Engineer: The target is an Asp23 family, cell envelope-related function protein from Streptosporangiaceae, possibly one domain of it.
Target sequence: MTPAGSNPETAAGTDTGPDLGAGVIAERVRGCPGVAKLSGGPFGTVATYLPGDRLTGVSVDERAVEIAIVATLDRPLPEIADEVRRAVADLVGERRVNVRIDDIMERS
Starting nanobody, numbered sequentially along the chain: EVQLVESGGGLVQAGGSLRLSCAASGFTSSNYVDTWYRQAPGKEREWVAAIKPDGSTLYADSVKGRFTISRDNSKNTVYLQMNSLKPEDTAVYYCNVFDLKRPADDNDYWGQGTQVTVSS

Co-folded model of the target and the binder:
């Protein structure tokens, strides 16, 4: 019987790889208030390629995570971006988190 | 450096009109959102109206049909025409510019605010 607090295999956070980390990051971002959807960035380049798929709106490299969204206006846009940064902070290690807002839309 | 200067606030009777201006200087990007916010005493700041780089506009429900946002690119100035004013519109109105080309790392700019007071 293994104590739960000392076994890394039973802890959350096994998604430390770039591709798996991007998927978890994307789900956290979609859950933030003020985020309407993920977006590809100003040049369509913010994405992660997964087996058989392409994850738009999150790109991860050794130094940074790039996140691109469409936002609502309920709050000032930098506050929405800050919330997105906080929501993913435990997933990104020492990487910088760059948030881009490609567009805005009304809440429906 | 970017500077935003709001003007046009003041005291007005209910049912009246005011036109706010937000003049920007030191910024050459045409890819940003101009947004008016307002904050009444004891309340949270709320957005009022926004105009996107393509010229399309968004309005909060509380001001639709009464307020109109517009932009004069030749003067780098955004206007908020406020008609049919109500006492509930009393607030400090702030202009905000957010540059869509850059990472959102504190890359917006704010004016100092202009007071609008609507008396009954």
């Amino acid at each position: 019987m293994t104590p739960a607090g000392s076994n890394p295999e039973t802890a959350a956070g096994t998604d430390t790889g770039p591709d798996l980390g991007a998927g978890v990051i994307a789900e956290r971002v979609r859950g933030c208030p003020g985020v309407a959807k993920l977006s590809g960035g100003p040049f369509g380049t913010v994405a992660t390629y997964l087996p058989g798929d392409r994850l738009t709106g999150v790109s991860v490299d050794e130094r940074a995570v790039e996140i691109a969204i469409v936002a609502t206006l309920d709050r000032p846009l930098p506050e929405i971006a800050d919330e997105v940064r906080r929501a993913v902070a435990d997933l990104v290690g020492e990487r910088r988190v760059n948030v881009r807002i490609d567009d805005i839309m009304e809440r429906s | 450096e970017v500077q935003l200067v709001e003007s046009g606030g003041g005291l007005v009777q209910a049912g009246g009109s005011l036109r706010l201006s937000c003049a920007a200087s030191g910024f050459t990007s045409s890819n940003y959102v101009d947004t008016w916010y307002r904050q009444a005493p004891g309340k949270e700041r709320e957005w009022v109206a926004a105009i996107k780089p393509d010229g399309s506009t968004l309005y909060a429900d509380s001001v639709k049909g009464r307020f109109t946002i517009s932009r004069d690119n030749s003067k780098n100035t955004v206007y908020l025409q406020m008609n049919s004013l109500k006492p509930e519109d009393t607030a400090v109105y702030y202009c905000n510019v957010f540059d869509l080309k850059r990472p959102a790392d504190d890359n917006d700019y704010w004016g100092q605010g202009t007071q609008v007071t609507v008396s009954s």
All structures and binding outcomes discussed here are computational predictions, not measurements, so whether any design really binds is unknown. The first step combines p.Lys101Gly and p.Pro103Leu, both in CDR3. What do the old residues do?

Analyst: The backbone of binder Lys101 hydrogen-bonds to target Arg100, and Pro103 rests against the same Arg100. The pair is favored by the calculation, clearly so, and becomes the current lead. Gly101 keeps the backbone bond to Arg100 and adds a backbone-to-backbone one with Ile101. Leu103 reaches Asn98 as well as Arg100, while the unchanged Leu100 now also meets Asp102 and Asp103. Probably glycine, with no side chain in the way, lets the loop lie closer.

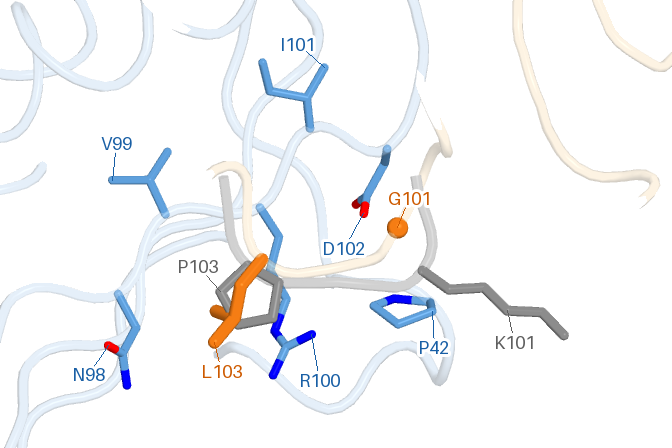
Close-up of p.Lys101Gly and p.Pro103Leu, old side chains in gray and new ones in orange, with target residues including Asn98, Arg100 and Ile101 in blue. Dashes in these pictures mark polar contacts in a single prediction; only those that persist from model to model count as bonds in the text.

Engineer: Next, four CDR3 substitutions on that lead: p.Arg102Ser, p.Leu103Tyr, p.Ala104Val and p.Asp108Met.

Analyst: Before the change, Arg102 only grazes the target's Val99, Arg100 and Ile101. Leu103 covers Asn98 and Arg100, Ala104 pairs backbone to backbone with Val99, and Asp108 touches Pro78. The modelled interface deteriorates, so the current lead stays. Yet contacts are gained: Tyr103 hydrogen-bonds to Glu66, Val104 reaches Pro78, Ala81 and Ile101, and Met108 adds Leu77. Against that, Gly101 loses its bond to Arg100, Phe98 leaves Pro78 and Leu100 leaves Ile101. The extra bulk at 104 and 108 may shift the loop, but this step cannot separate the four.

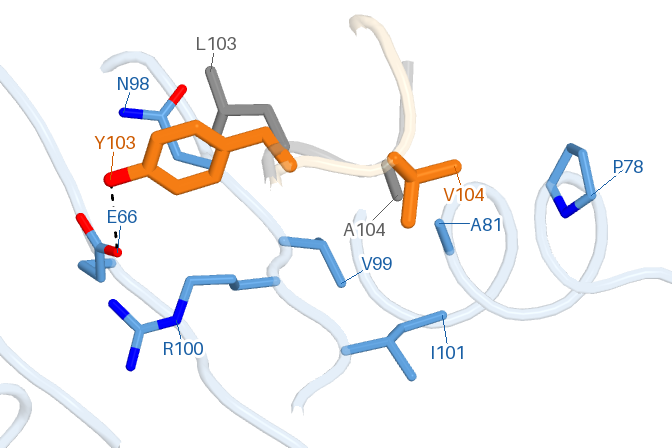
Close-up of p.Ala104Val and p.Leu103Tyr, with target residues including Glu66, Ala81, Asn98 and Arg100.

Engineer: Now p.Arg102Ser and p.Leu103Tyr again, this time with p.Ser30Gly in CDR1 and p.Asn107Gly in CDR3.

Analyst: Ser30 and Asn107 have no steady contact with the target. Arg102 and Leu103 start as in the previous step. This set is predicted to be advantageous, by a plain margin, and all four substitutions enter the current lead. Ser102 forms a backbone pair with Ile101. Tyr103 hydrogen-bonds to Glu66 and Arg100 and lies against both, and against Asn98. Tyrosine plausibly suits this spot because it offers an aromatic face and a polar hydroxyl together. Neither glycine touches the target, so their share is unclear.

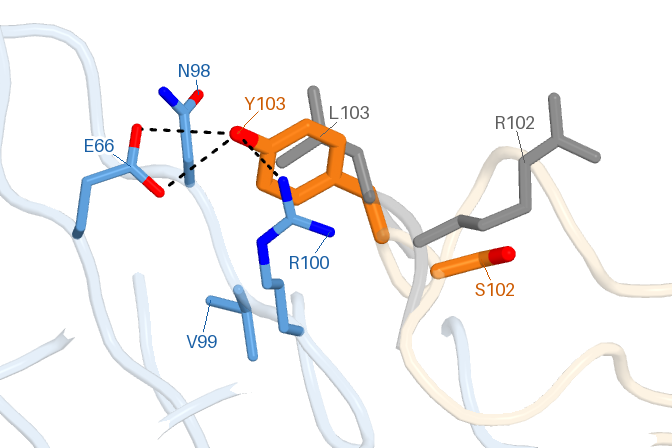
Close-up of p.Leu103Tyr and p.Arg102Ser, with target residues Glu66, Asn98, Val99 and Arg100.

Engineer: The next step pairs p.Leu100Lys with p.Ser102Ala. Leu100 sits near two target acids, doesn't it?

Analyst: Yes, it rests on Asp102 and Asp103, while Ser102 contributes its backbone pair with Ile101. The combination is expected to hurt. Lys100 does gain a salt bridge with Asp103, and Ala102 keeps the backbone pair. The listed contacts therefore don't explain the loss; a new charge pair is simply not enough here.

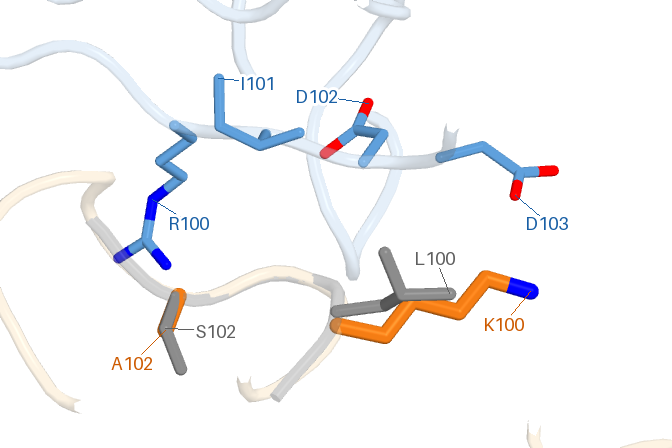
Close-up of p.Leu100Lys and p.Ser102Ala, with target residues Arg100, Ile101, Asp102 and Asp103.

Engineer: What about p.Ser102Arg with p.Asp105Asn?

Analyst: Asp105 makes a salt bridge with the target's Arg85, although Asp82, a like charge, is close by. Ser102 holds its backbone pair with Ile101. Together the changes are predicted to be harmful. Asn105 still hydrogen-bonds to Arg85 but carries no charge, and Arg102 only grazes its neighbors. Tyr103 also loses its hydrogen bond to Arg100. Trading a charge pair for a neutral bond likely costs something, though the two substitutions are not separated.

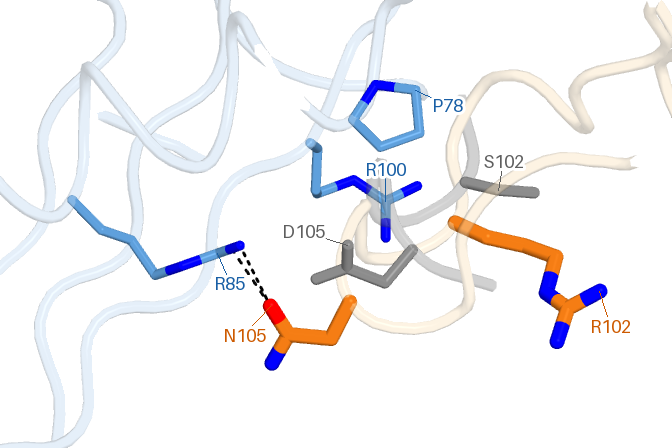
Close-up of p.Asp105Asn and p.Ser102Arg, with target residues Pro78, Arg85 and Arg100.

Engineer: This one spans three loops: p.Val33Ile, p.Lys52Arg, p.Leu58Asn and p.Leu100His.

Analyst: Val33 touches Ile104. Lys52 bridges to Asp103, and its side chain also bonds to the backbone of Ile104. Leu58 covers Ile104, Met105 and Glu106, and Leu100 lies on Asp102 and Asp103. The set is strongly disfavored by the calculation. Arg52 preserves the old contacts of Lys52, and Ile33 even adds some. Asn58, however, touches only Leu73, and His100 loses Asp103. The neighboring Lys64 drops its salt bridge with Glu106, and both backbone pairs with Ile101 vanish. Swapping greasy Leu58 for a small polar residue is one likely cost.

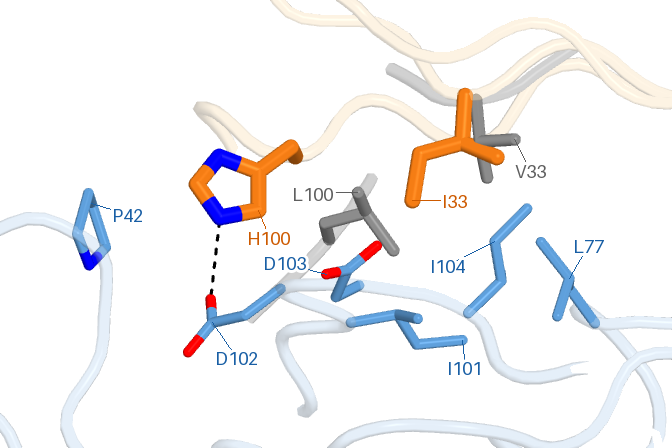
Close-up of p.Leu100His and p.Val33Ile, the old binder laid onto the new pose, with target residues including Leu77, Asp102, Asp103 and Ile104.

Engineer: Would a larger aromatic do at 103? The step is p.Phe98Leu with p.Tyr103Trp.

Analyst: Phe98 rests on Leu77 and Ile101; Tyr103 has its contacts with Glu66, Asn98 and Arg100. The modelled interface deteriorates badly. Leu98 keeps the same neighbors, and Trp103 spreads over Val46 and Val99 in addition to the old ones. But the hydrogen bonds to Glu66 and Arg100 are gone, perhaps because tryptophan lacks tyrosine's hydroxyl. The backbone bonds from Gly101 to Arg100 and from Ser102 to Ile101 go too.

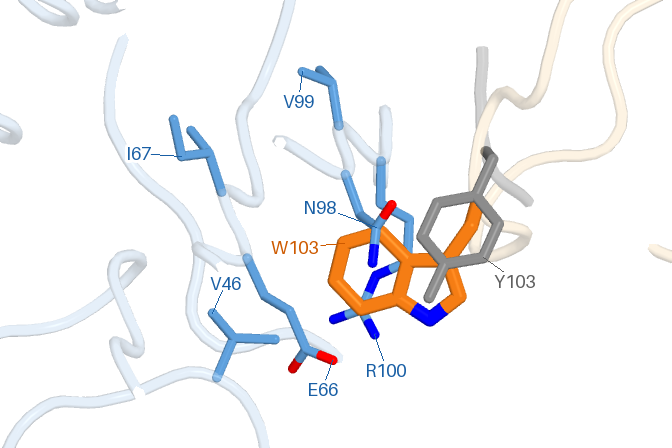
Close-up of p.Tyr103Trp, with target residues including Val46, Glu66, Asn98 and Arg100.

Engineer: Then p.Ala50Leu, p.Leu100Ile, p.Tyr103Asp and p.Asp105Glu together.

Analyst: Ala50 merely brushes Leu73 and Ile104. Leu100, Tyr103 and Asp105 hold the contacts already described. The calculation expects this group to hurt, and by a wide margin. Asp103 finds a salt bridge with Arg96 but gives up everything the tyrosine touches. Glu105 turns to Arg96 as well, keeping only a nonpolar contact with Arg85. Leu50 and Ile100 gain small contacts, while Gly101 and Ser102 lose their backbone pairs with Ile101. A short acid probably cannot replace an aromatic ring at 103.

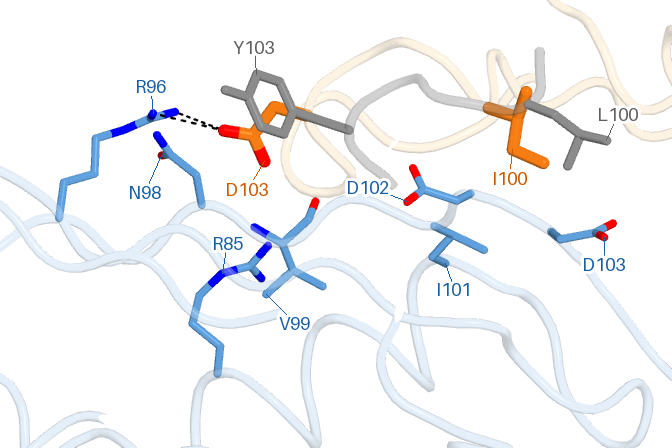
Close-up of p.Tyr103Asp and p.Leu100Ile, with target residues including Arg85, Arg96, Asn98 and Asp102.

Engineer: And a neutral polar residue there: p.Tyr103Gln, alongside p.Asp108Glu?

Analyst: Besides Tyr103's contacts, the pair puts at stake the touch of Asp108 on Pro78. It is predicted to be severely damaging. Glu108 still meets Pro78, but Gln103 reaches only Asn98, with no bond to Glu66 or Arg100. Ser102 loses its backbone pair too. The likeliest reason is the missing ring, since glutamine is polar but not aromatic.

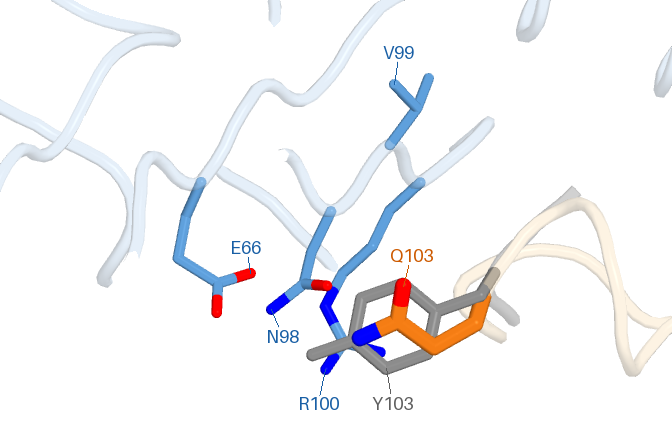
Close-up of p.Tyr103Gln, with target residues Glu66, Asn98, Val99 and Arg100.

Engineer: The following step is p.Val33Asn, p.Phe98Leu, p.Ser102Thr and p.Asp108Asn.

Analyst: The old residues touch Ile104 (Val33), Leu77 and Ile101 (Phe98), and Pro78 (Asp108), with Ser102 paired to Ile101 through the backbone. Prediction puts this variant far behind the current lead. Asn33, Leu98 and Asn108 all keep their neighbors. Thr102 loses the backbone pair, and Tyr103 loses its bond to Arg100. Those losses point the right way, but hardly account for so large a drop.

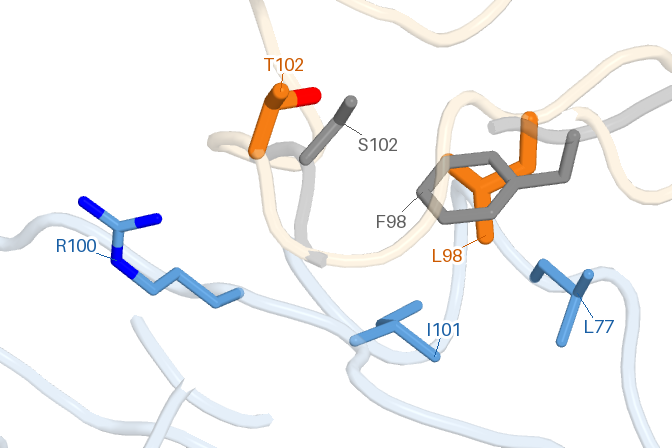
Close-up of p.Phe98Leu and p.Ser102Thr, with target residues Leu77, Arg100 and Ile101.

Engineer: Tryptophan returns at 103, with p.Val33Ala, p.Ser102Arg, p.Tyr103Trp and p.Ala104Val.

Analyst: Here Ala104 matters too: it pairs with Val99 through the backbone and touches Ile101. The other three have the roles given above. The combination is predicted to be very harmful. Ala33 hardly meets Ile104, presumably because it is smaller. Trp103 again covers more surface without the tyrosine's hydrogen bonds, and Arg102 has only glancing contact. Val104 adds Ala81 and a backbone bond to Arg85, gains that don't rescue the design.

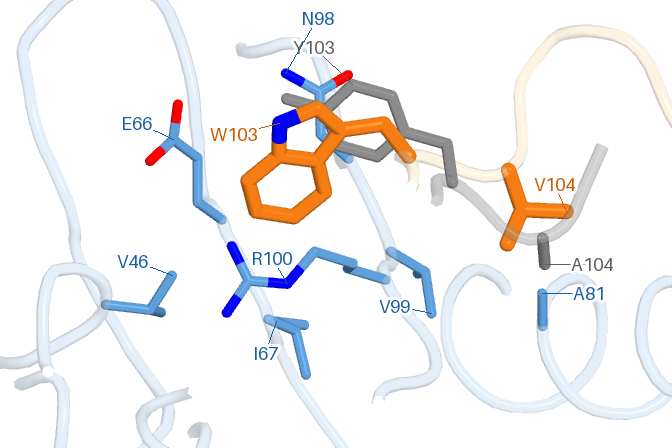
Close-up of p.Tyr103Trp and p.Ala104Val, with target residues including Val46, Glu66, Ala81 and Asn98.

Engineer: Next come p.Ser29Ile, p.Thr57Leu, p.Leu58Tyr and p.Ala104Val.

Analyst: Ser29 and Thr57 have no steady target contact; Leu58 and Ala104 do, as before. The set is heavily disfavored by the calculation. Ile29 and Leu57 still touch nothing. Tyr58 gains Leu73 but loses Met105, and Val104 moves off Ile101 onto Ala81. Lys52 loses its bond to the backbone of Ile104, and Gly101 and Ser102 each lose a backbone bond. Added bulk may disturb the fit, though the contacts alone can't say which substitution does it.

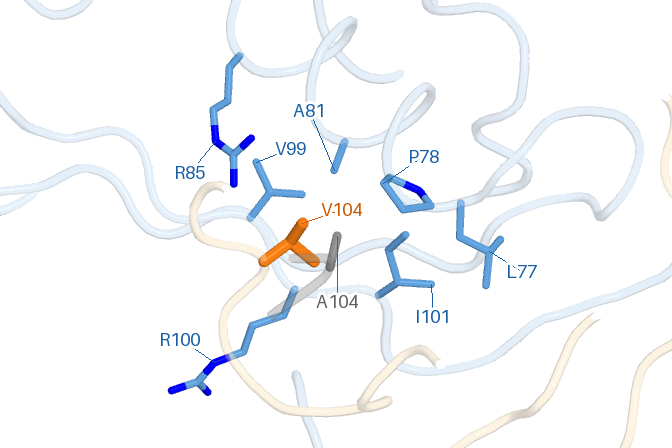
Close-up of p.Ala104Val, with target residues including Pro78, Ala81, Arg85 and Val99.

Engineer: Now p.Leu58Arg with p.Gly101His. Could arginine use the acid at Glu106?

Analyst: Leu58 already touches Glu106, along with Ile104 and Met105, and Gly101 bonds by its backbone to Arg100 and Ile101. The pair is expected to hurt greatly. Arg58 does meet Glu106, and Leu73, but forms no salt bridge, and Lys64 loses the one it had. His101 touches Pro42 and keeps Arg100, yet the pair with Ile101 breaks. A side chain at 101 probably takes up room that glycine leaves free.

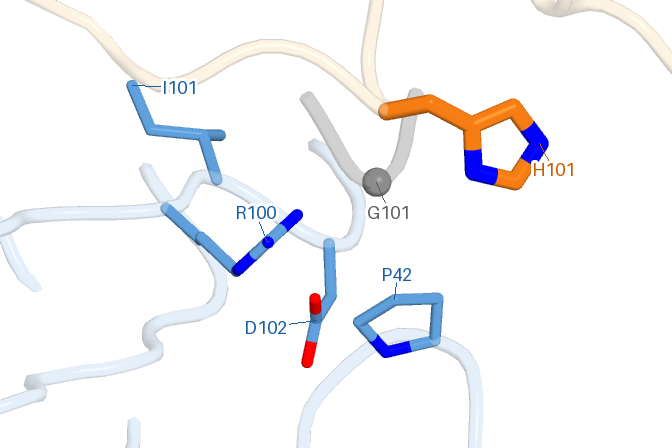
Close-up of p.Gly101His, with target residues Pro42, Arg100, Ile101 and Asp102.

Engineer: A smaller test of earlier changes: p.Ser102Arg and p.Tyr103Trp alone.

Analyst: At stake are Ser102's backbone pair and Tyr103's mixed contacts. The pair is predicted to be damaging, plainly but less so than when p.Val33Ala and p.Ala104Val accompany it. Trp103 touches Glu66, Asn98, Val99 and Arg100 without hydrogen bonds, and Arg102 loses the pair with Ile101. Phe98 gains Pro78 and Leu100 gains Ile101. Lost polar bonding is the likely cost, and it seems to outweigh the wider nonpolar contact.

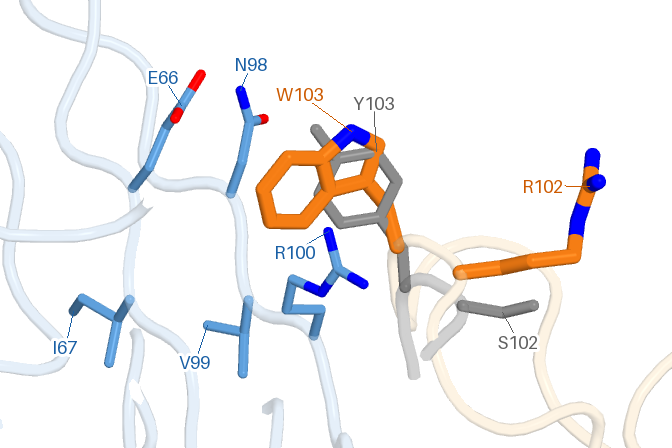
Close-up of p.Tyr103Trp and p.Ser102Arg, with target residues including Glu66, Asn98, Val99 and Arg100.

Engineer: Then p.Lys52Tyr, p.Leu58Gln, p.Tyr59His and p.Phe98Ser.

Analyst: This touches the Lys52 salt bridge with Asp103, Leu58's cover over Ile104 to Glu106, Phe98's place on Leu77 and Ile101, and Tyr59, which only skims Glu106. The outcome is predicted to be far worse than the current lead. The model doesn't settle on a trustworthy binding arrangement, so no new contacts can be read. Removing a positive charge and two greasy side chains at once is a plausible cause.

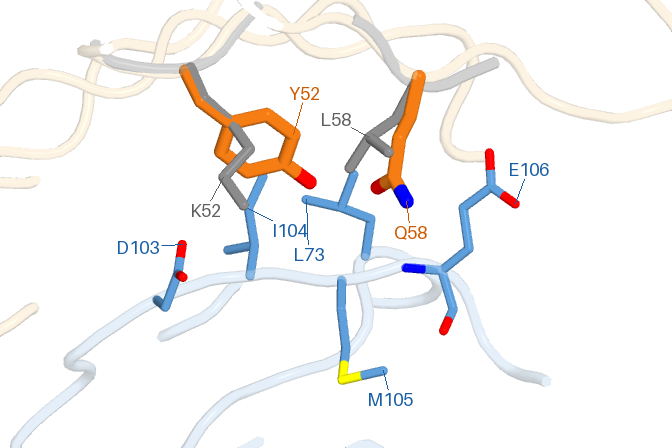
Close-up of p.Leu58Gln and p.Lys52Tyr, the variant laid onto the earlier design's pose, with target residues including Leu73, Asp103, Ile104 and Glu106.

Engineer: What of p.Gly101Tyr with p.Ser102Glu?

Analyst: Both old residues pair with Ile101 through the backbone, and Gly101 also bonds to Arg100. The modelled interface deteriorates sharply. Tyr101 touches Pro42 and keeps the Arg100 bond, but both pairs with Ile101 are lost. Glu102 only skims Arg100, Leu100 leaves Asp103, and Ala104 leaves Ile101. As with histidine, bulk at 101 may keep the loop from sitting as it does with glycine.

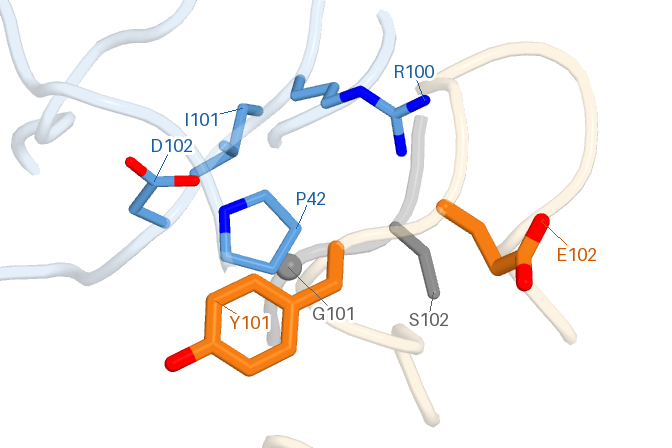
Close-up of p.Gly101Tyr and p.Ser102Glu, with target residues Pro42, Arg100, Ile101 and Asp102.

Engineer: And p.Leu100Ile with p.Asp105Ser?

Analyst: Leu100 lies on Asp102 and Asp103, and Asp105 bridges to Arg85. Calculation finds the pair strongly unfavorable. Ile100 keeps both neighbors and adds Ile101, so its contacts look harmless. Ser105 only grazes Arg85, having no charge to pair with it, which is the likelier cost. Lys52, Gly101 and Ser102 each lose a hydrogen bond as well.

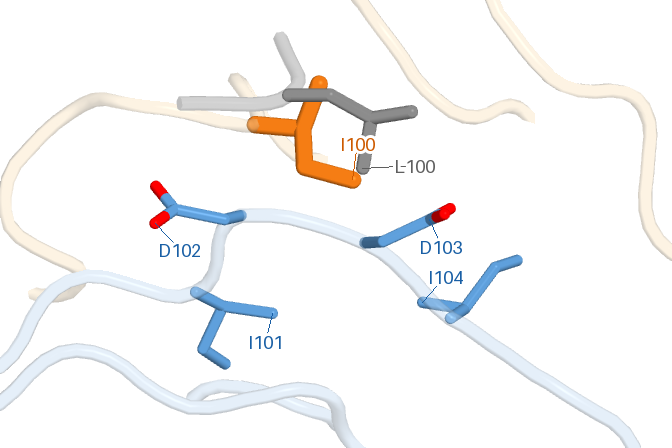
Close-up of p.Leu100Ile, with target residues Ile101, Asp102, Asp103 and Ile104.

Engineer: Next, p.Thr35Ala with p.Asp105Arg, which reverses the charge at 105.

Analyst: Thr35 only brushes Leu73, while Asp105 has its salt bridge to Arg85. The pair is predicted to be harmful, to a plain degree. Neither Ala35 nor Arg105 has a steady contact, and Tyr103 and Gly101 lose their hydrogen bonds to Arg100. Two positive charges facing each other at 105 and Arg85 would be expected to repel.

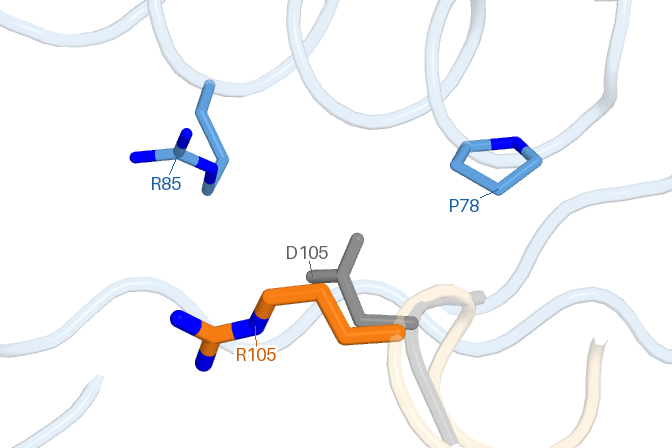
Close-up of p.Asp105Arg, with target residues Pro78 and Arg85.

Engineer: Which design stands at the end?

Analyst: That was the last step. The best is the one carrying Gly30, Gly101, Ser102, Tyr103 and Gly107, predicted to be far better than the start.
Final design: EVQLVESGGGLVQAGGSLRLSCAASGFTSGNYVDTWYRQAPGKEREWVAAIKPDGSTLYADSVKGRFTISRDNSKNTVYLQMNSLKPEDTAVYYCNVFDLGSYADDGDYWGQGTQVTVSS

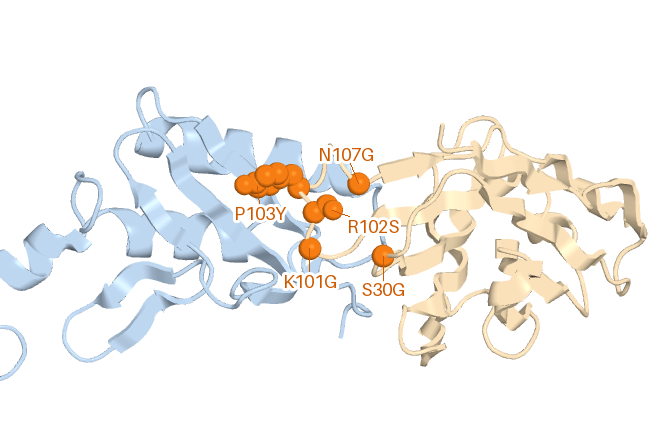
The whole final complex, target in pale blue and binder in pale orange, with the side chains that differ from the start as orange spheres.

Engineer: So what does this target want from a binder?

Analyst: The predictions favor a CDR3 that lies along the target's Asn98 to Ile101 strand. They favor glycine at 101, where histidine and tyrosine both fare far worse in company, and tyrosine at 103, which bonds to Glu66 and Arg100 while covering Asn98. Tryptophan, aspartate and glutamine all lose ground there, though never tested alone. At 102, serine with its backbone pair is the best seen; at 104, small alanine looks safer than valine.

Around that core, an acid the length of aspartate seems to suit 105, facing Arg85. Greasy side chains appear to suit 33, 58, 98 and 100, over Ile104, the Ile104 to Glu106 stretch, Leu77 with Ile101, and Asp102 with Asp103. Lys52 and Lys64 answer the acids Asp103 and Glu106.

What to avoid, on these predictions, is bulk at 101, loss of the ring or hydroxyl at 103, and loss of the negative charge at 105. Nor should a new contact be trusted by itself: several variants gain a salt bridge or more surface and are still predicted to be worse. Most substitutions came in groups, so these are leanings for each position, not proofs.